The starting design was a 122-residue nanobody set against the helical surface of the flagellar protein FliT from Porticoccaceae.

Target sequence: MNREQIESRERRLEQVIALSQEMLDSADRGQWDEFVSLEQRRRPDMLACFDLPVSATEAPRVRAHIEQLMALNERLTTVLQTAREESARQFRNLQKGRSAVHAYASAG

Starting nanobody: QVQLVESGGGLVQAGGSLRLSCAASGSTSDIYGMGWYRQAPGKQRELVAVITRGGSTIYADSVEGRSTISSDNAKNTVYLQLSSLKPEDTAVYYCNAQDAGPLEKSGRASYWGQGTQVTVSS

A model of the two together, with the target as the first chain:
């Protein structure tokens, strides 16, 4: 990989981590429409980042980002499980986040 | 949904070796990382090793140089080779998978196995 490709992967990893942090923040505020939107943006970047081998030059930074992302994903799982337990209505809204967002915006 | 099945745990003498296996089944196409955590009695669960779809590896300091994580993508299976085992390696070892699939369907960004006991006698 050339330098431009290495820098692009690093930017994508940083973006995935930032999106994951924003997802946790949105869940903490009860903003499930924002959560779903962020998740949809995050998903393709996560897959793209980890499909290719990591060169020795970029390995230490990629390891650090992987550790961050794994910790964030464990927190995201916990938050989602808690939301499921708190309310079937809230869980149903999460599963249908776009529909719930439109309903709230219309009633507004 | 993803199911993780661990195997390979057991009793071993100090200085010995074990190979742990974790097979993933179900909706595995979006798994981008798998690995191992362990929990010793009275301690918190800690990272041991992780491997990504692209083959990158992470090791905890406590096992670096004494462990190797590898994958067989055709079988959706991850292996952890532990060598030069010490009594402090005694723990329940848990397989973990990180999933990029739609969270609104699964409700999970990660999955855990049931754990396999590793006991290292002095």
């Amino acid at each position: 990989m050339n330098r431009e490709q290495i820098e692009s992967r690093e930017r994508r990893l940083e973006q995935v981590i930032a999106l994951s942090q924003e997802m946790l923040d949105s869940a903490d505020r009860g903003q499930w429409d924002e959560f779903v939107s962020l998740e949809q943006r995050r998903r393709p970047d996560m897959l793209a980042c980890f499909d290719l081998p990591v060169s020795a030059t970029e390995a230490p930074r990629v390891r650090a980002h992987i550790e961050q992302l794994m910790a964030l994903n464990e927190r995201l799982t916990t938050v989602l499980q808690t939301a499921r337990e708190e309310s079937a209505r809230q869980f149903r809204n999460l599963q249908k986040g776009r529909s719930a967002v439109h309903a709230y915006a219309s009633a507004g | 949904q993803v199911q993780l099945v661990e195997s390979g745990g057991g009793l071993v003498q100090a200085g010995g070796s074990l190979r742990l296996s974790c097979a993933a089944s179900g909706s595995t196409s979006d798994i981008y990382g798998m690995g191992w955590y362990r929990q010793a009695p009275g301690k918190q669960r800690e990272l041991v090793a992780v491997i990504t779809r692209g083959g990158s590896t992470i090791y905890a300091d406590s096992v670096e140089g004494r462990s190797t994580i590898s994958s067989d993508n055709a079988k959706n299976t991850v292996y952890l080779q532990l060598s030069s085992l010490k009594p402090e390696d005694t723990a329940v070892y848990y397989c973990n998978a990180q999933d990029a699939g739609p969270l609104e369907k699964s409700g999970r960004a990660s999955y855990w196995g049931q754990g396999t006991q590793v006991t290292v006698s002095s």

Every structure and every effect on binding described here was predicted by computer, not measured. Residues are numbered sequentially along each chain, not by an antibody scheme.

The binder's CDR2 lay along target F50, D51, V54, R63 and I66, while Y32 of CDR1 rested on target M46, F50 and L69. CDR3 stretched from target F35, E39 and R43 across to N73, T77 and R84, and framework residues Y37 and W112 met target M70 and E74. Swaps always refer to the binder, and each variant was compared with its parent, the best design up to that point.

The first variant, G101W+P102R, changed a CDR3 glycine that grazed target E39 and R43 and a proline that leaned on R43. Predicted affinity fell. W101 reached target L80, but R102 placed a positive charge beside target R43. That repulsion may have contributed, as may the loss of binder A109's hydrogen bond to target T77.

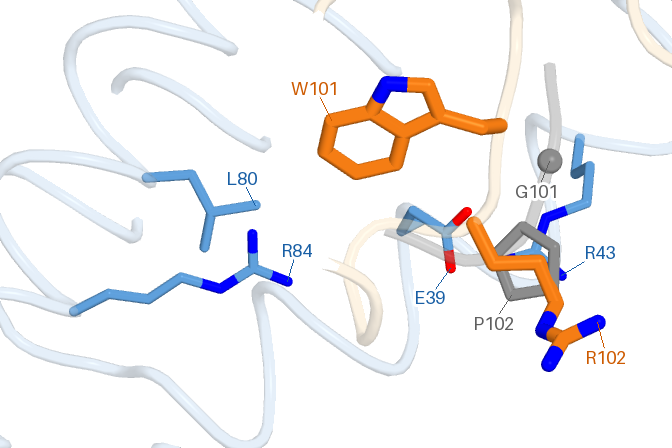
G101W+P102R near target E39, R43, L80 and R84, with old side chains gray, new ones orange and target residues blue. Dashes in these pictures mark polar contacts in a single prediction; the discussion ignores those that don't recur across predictions.

Y32V+I58A shrank a tyrosine that touched target M46, F50 and L69 and hydrogen-bonded to N73, along with an isoleucine against target R63, I66 and E67. Predicted affinity was about the same, and the parent stayed. V32 still met target M46 and F50 and added L47, which perhaps offset the lost bond; A58 kept only target R63.

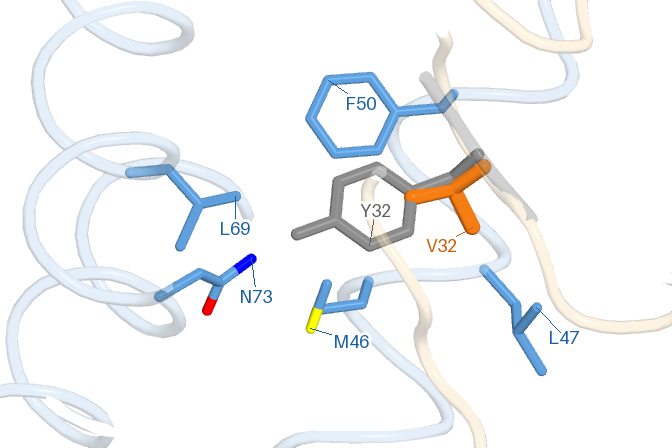
Y32V beside target M46, L47, F50, L69 and N73.

G54F+G101L+S110T altered a glycine sharing a backbone hydrogen bond with target F50, the glycine near target E39, and a serine bonded to target E74 and T77. The modelled interface deteriorated. The binder shifted, with F54 meeting target L47 and L101 meeting target F35, E39 and L76. Positions 54 and 110 lost their hydrogen bonds, which the new greasy contacts apparently did not repay.

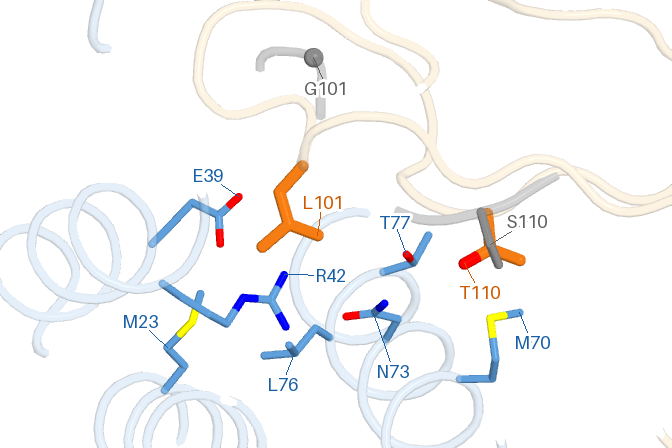
G101L and S110T near target E39, N73, L76 and T77, with the old binder laid onto the new pose.

R53Y+G54L+G101L replaced the same two glycines and the arginine that formed a salt bridge with target D51. Predicted affinity was far lower. The binder could not be placed reliably, so no contacts explain the result, though a bulky residue at 54 may have disturbed the backbone pairing with target F50.

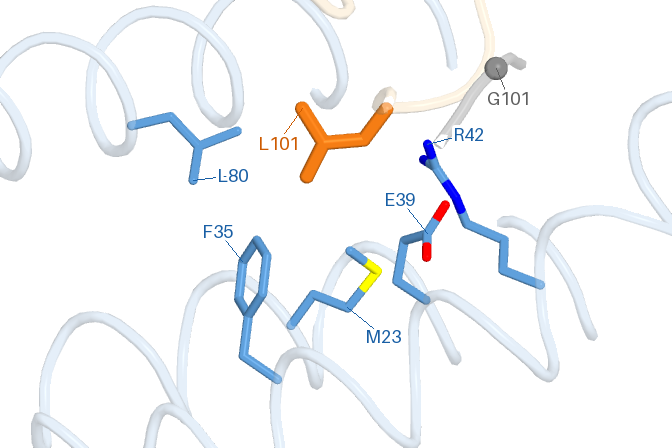
G101L near target F35, E39 and L80, with the variant laid onto the parent's pose.

Y32V+R53H+L103R combined the earlier tyrosine swap with changes to the salt-bridging arginine and to a leucine nestled against target F35, E39 and L80. This variant was predicted to bind much more weakly, and its position was uncertain. A charge in the leucine's largely hydrophobic niche is one plausible cause.

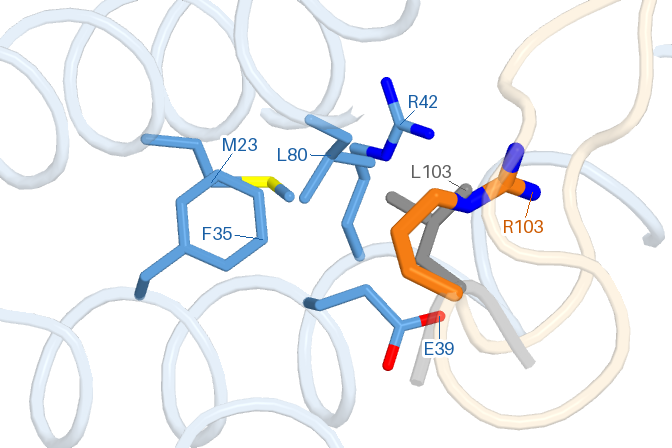
L103R near target F35, E39, R42 and L80, with the variant laid onto the parent's pose.

In S56R+Q98D+A100S, the serine had touched target V54, the glutamine had met target M70 and bonded to N73, and the alanine had sat against target M46 and L47 with its backbone bonded to R43. Predicted affinity fell sharply, leaving no trustworthy pose. Putting charged or polar groups beside these hydrophobic residues may have been costly.

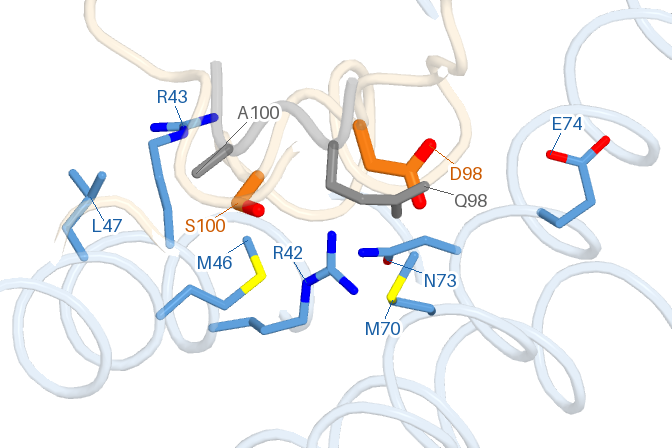
Q98D and A100S near target R43, M46, M70 and N73, with the variant laid onto the parent's pose.

D30M+E104L removed two acids, one brushing target L47 and the other close to target E39. Predicted affinity rose, and this variant became the parent. M30 lay against target R43, and L104 settled on target W32, F35 and V36, although binder R53 lost its salt bridge. Relieving the repulsion from E39 and adding hydrophobic contact could both have helped, but neither swap was tested alone.

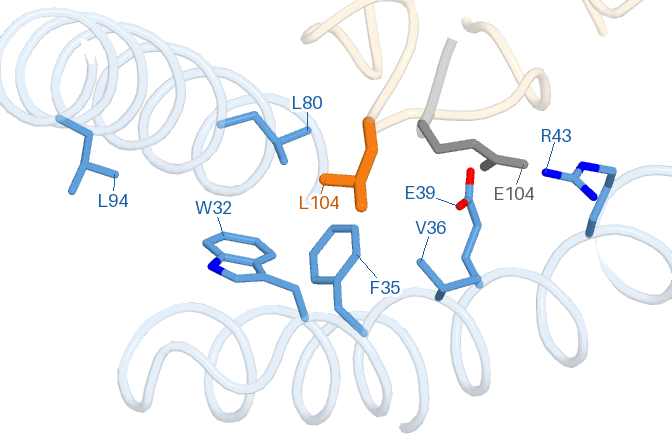
E104L beside target W32, F35, V36 and E39.

G33M+T52L+G54S changed a CDR1 glycine with no steady contact, a threonine that touched target F50 and bonded to its backbone, and a glycine that now only skimmed target F50 and D51. The modelled interface improved greatly, and all three swaps were carried forward. Binder M33 reached target I66 and M70, and binder L52 lay on target F50. S54 hydrogen-bonded to the backbone of target F50 and L52, and the salt bridge from binder R53 returned. The gain probably came from covering hydrophobic surface while securing the neighbouring target backbone, though the credit cannot be divided.

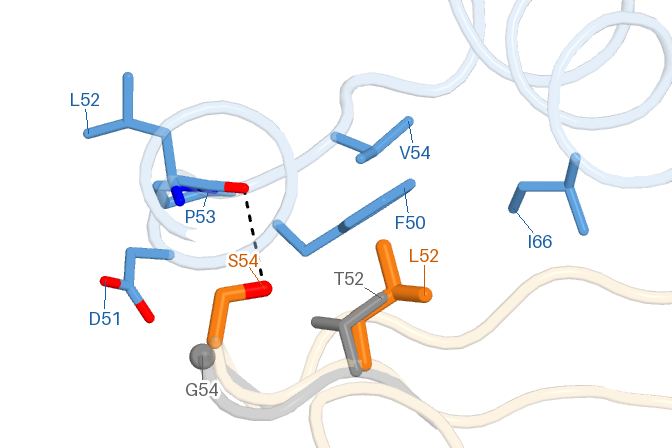
T52L and G54S beside target F50, D51, L52 and I66.

S54A+L104F+A109P altered that serine, the leucine on target W32, F35 and V36, and an alanine that touched target N73 and bonded through its backbone to T77. Predicted affinity was lower. F104 kept the leucine's contacts, but A54 lost both of the serine's hydrogen bonds, and P109 touched target T77 without bonding to it. The missing bonds offer a likely explanation.

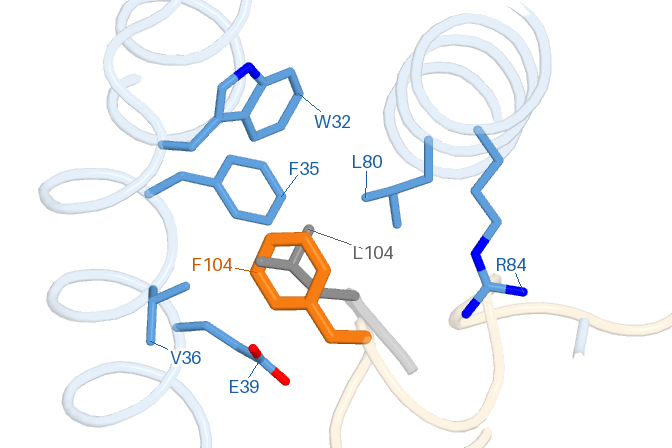
L104F beside target W32, F35, V36 and R84.

Y59F+L104G+A109P revisited positions 104 and 109 and changed a tyrosine whose backbone bonded to target R63. Predicted affinity held steady, so the parent remained. F59 kept its bond and G104 gave up the hydrophobic patch, while P109 reached target L80 and CDR3 gained backbone bonds to target R84. Unless those gains masked a loss, the earlier benefit at 104 may have owed more to removing the acid than to adding leucine. Proline's tolerance here also pointed toward S54A or L104F in the preceding variant.

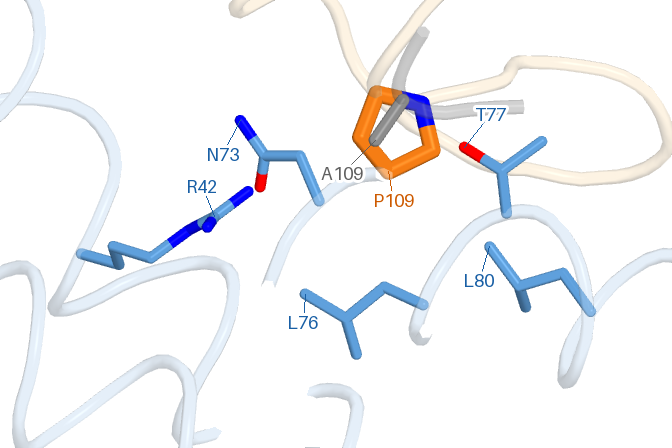
A109P beside target N73, L76, T77 and L80.

K105R+G107N changed residues whose backbones bonded to target R84 and Q81, respectively. The modelled interface neither improved nor deteriorated. Both bonds disappeared, while N107 rested against target R84, suggesting that this stretch of CDR3 could trade one contact for another.

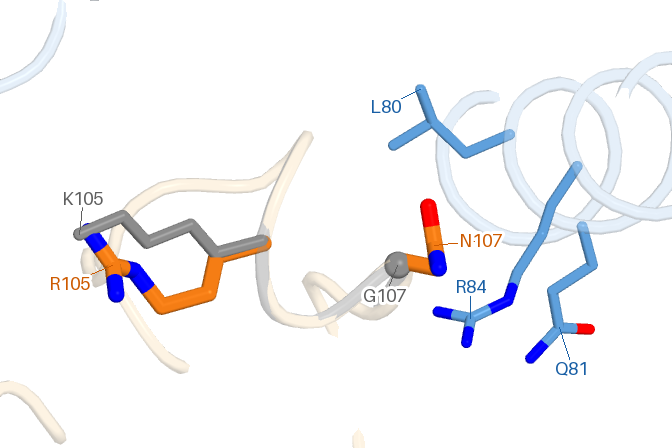
K105R and G107N near target L80, Q81 and R84.

L52R+R53Q replaced the leucine on target F50 and the arginine that touched target L47 and paired with D51. Predicted affinity dropped steeply. No dependable pose emerged, but a charge forced against the F50 ring and its hydrophobic neighbours would be a reasonable suspect.

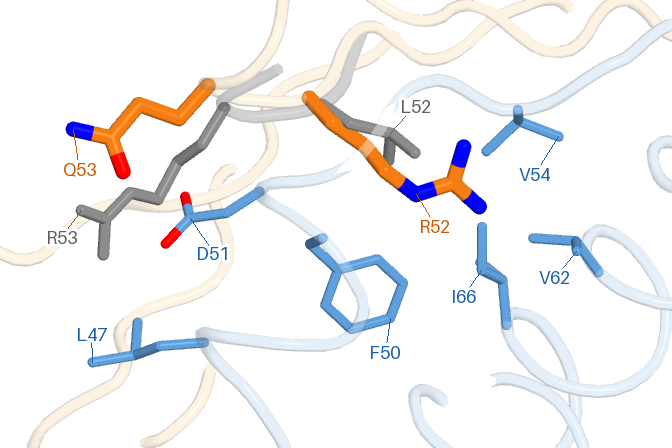
L52R and R53Q near target L47, F50, D51 and I66, with the variant laid onto the parent's pose.

A100F+L103V enlarged the alanine at target R43 and L47 and shortened the leucine at target F35, E39 and L80. The variant was predicted to bind more weakly. F100 added contact with target M46 and V103 kept the same partners, but binder M30 left target R43 and binder L104 left target V36. The altered shapes may have nudged these neighbours away.

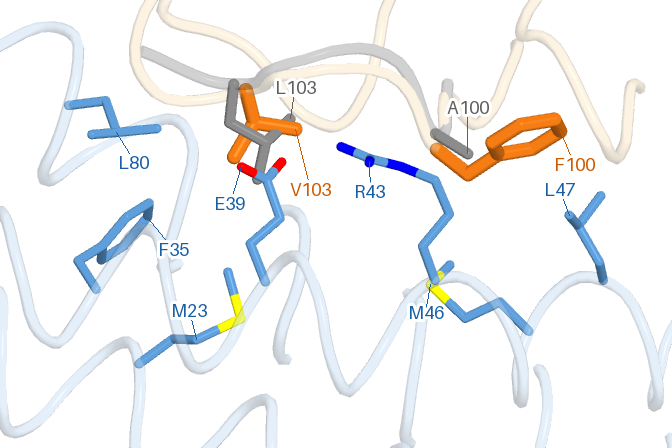
A100F and L103V near target F35, E39, R43, M46 and L80.

S106I+S110K changed one serine at the fringe of target Q81 and R84 and another bonded to target E74 and T77. Predicted affinity was much lower. Neither new residue held a steady contact, and nearby backbone bonds to target Q81 and R84 vanished. Lysine found no lasting partner in E74, so this site probably suited the short hydroxyl of S110 better than an opposite charge.

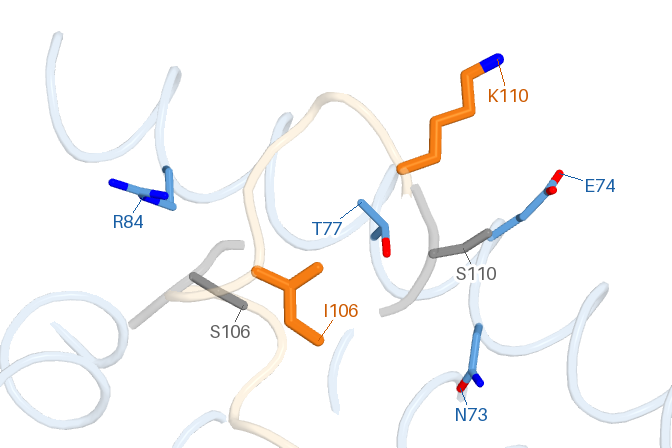
S106I and S110K near target N73, E74, T77 and R84.

Y32L+G101R+L104I altered the tyrosine at target M46, F50 and N73, the glycine skirting target E39 and R43, and the leucine on target W32, F35 and V36. Predicted affinity fell. L32 lost the N73 bond, I104 missed target W32, and R101 gained no firm contact. Similar losses at 32 and 104 had been tolerated before, so suspicion fell on replacing G101, whose flexibility the loop may need.

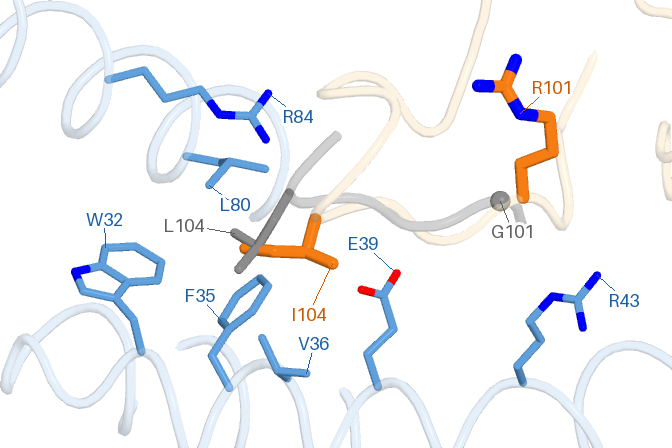
G101R and L104I near target W32, F35, V36, E39 and R43.

Y59W+K105L changed two residues that bonded through their backbones, to target R63 and R84 respectively. Predicted affinity was essentially unchanged. Both bonds survived, presumably because neither depended on the side chain.

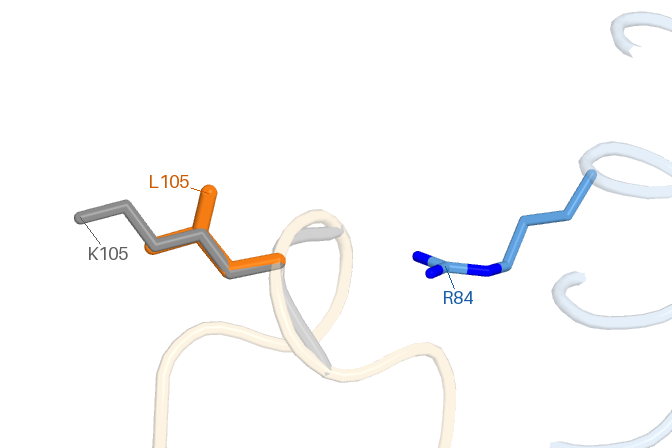
K105L beside target R84.

I58R+L104Y+G107Y replaced the isoleucine against target V62 and R63, the leucine on the target's W32 patch, and the glycine bonded to target Q81. The modelled interface deteriorated severely, and the binder's placement became unreliable. R58 may have been repelled by target R63, although crowding from two tyrosines could also have mattered.

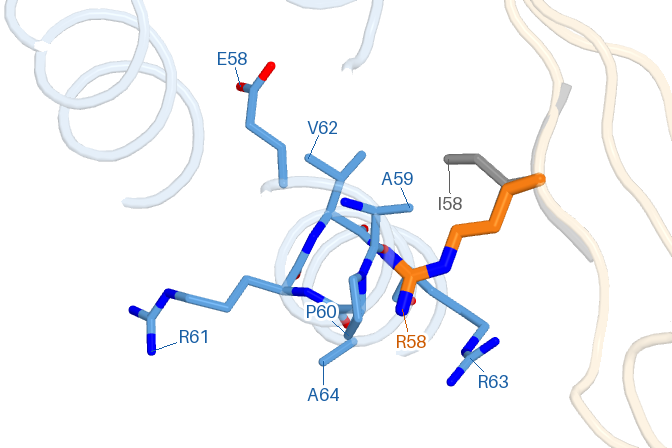
I58R near target A59, R61, V62 and R63, with the variant laid onto the parent's pose.

L52D+L103N made polar both the leucine on target F50 and the one at target F35, E39 and L80. Predicted affinity was lower. The binder adopted a different pose, with D52 against target M70 and N103 making no lasting contact. Losing two hydrophobic anchors probably released the original arrangement.

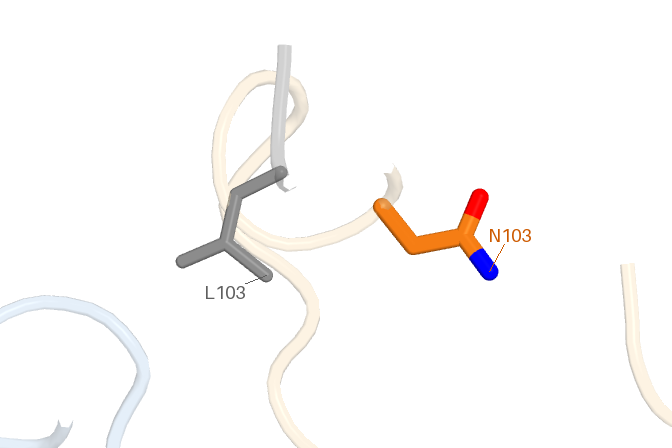
L103N, with the old binder laid onto the new pose and no target residue close enough to draw.

R53F+I58F+R108Y put aromatic rings in place of the arginine paired with target D51, the isoleucine at target V62 and R63, and an arginine on target T77. Predicted affinity stayed level. F53 made little contact, but F58 spread across target V54, A59, V62, R63 and I66, and Y108 bonded to target Q81. These gains may have balanced the lost salt bridge, which was evidently not indispensable.

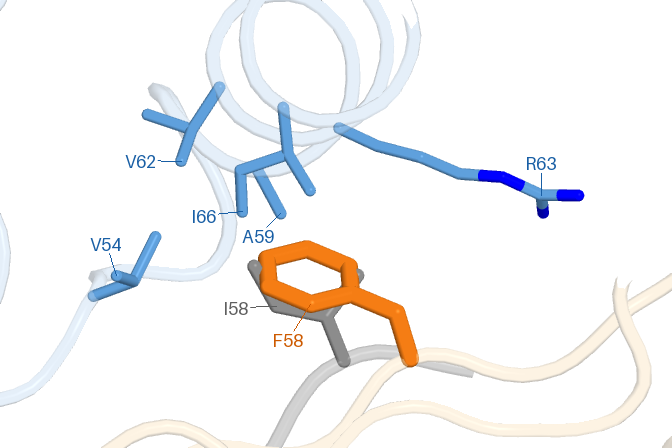
I58F among target V54, A59, V62, R63 and I66.

The best design overall was therefore D30M+G33M+T52L+G54S+E104L. It had a confidently modelled interface and was predicted to bind far more tightly than the starting nanobody.

Final sequence: QVQLVESGGGLVQAGGSLRLSCAASGSTSMIYMMGWYRQAPGKQRELVAVILRSGSTIYADSVEGRSTISSDNAKNTVYLQLSSLKPEDTAVYYCNAQDAGPLLKSGRASYWGQGTQVTVSS

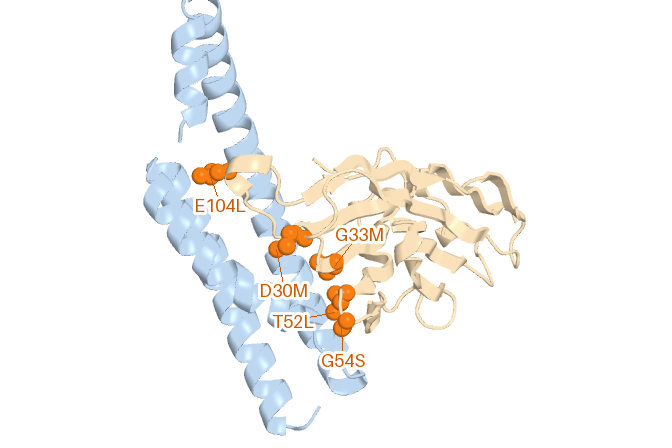
The final complex, with the target pale blue, the binder pale orange and side chains that differ from the start as orange spheres.

Because swaps always came in groups, the preferences at single positions remain inferences. The predictions favored hydrophobic side chains over the target's hydrophobic patches: methionine at binder position 33 for target I66 and M70, leucine at 52 for target F50, and leucine at 103 for target F35 and L80. Around these they favored compact hydrogen-bonding residues, with serine at 54 for the backbone of target F50 and L52, and serine at 110 for target E74 and T77. Binder Y32 and Q98 supplied bonds to target N73, and methionine at 30 lay against target R43. Position 104 did well without an acid beside target E39, leucine being a good fit, while 59 and 105 accepted varied side chains.

The predictions disfavored charged or strongly polar residues at 52 and 103, arginine at 58 or 102 beside the target's own arginines, and bulk at 54. Every variant that replaced A100, G101 or S110 also had lower predicted affinity, so those small residues appeared best left in place.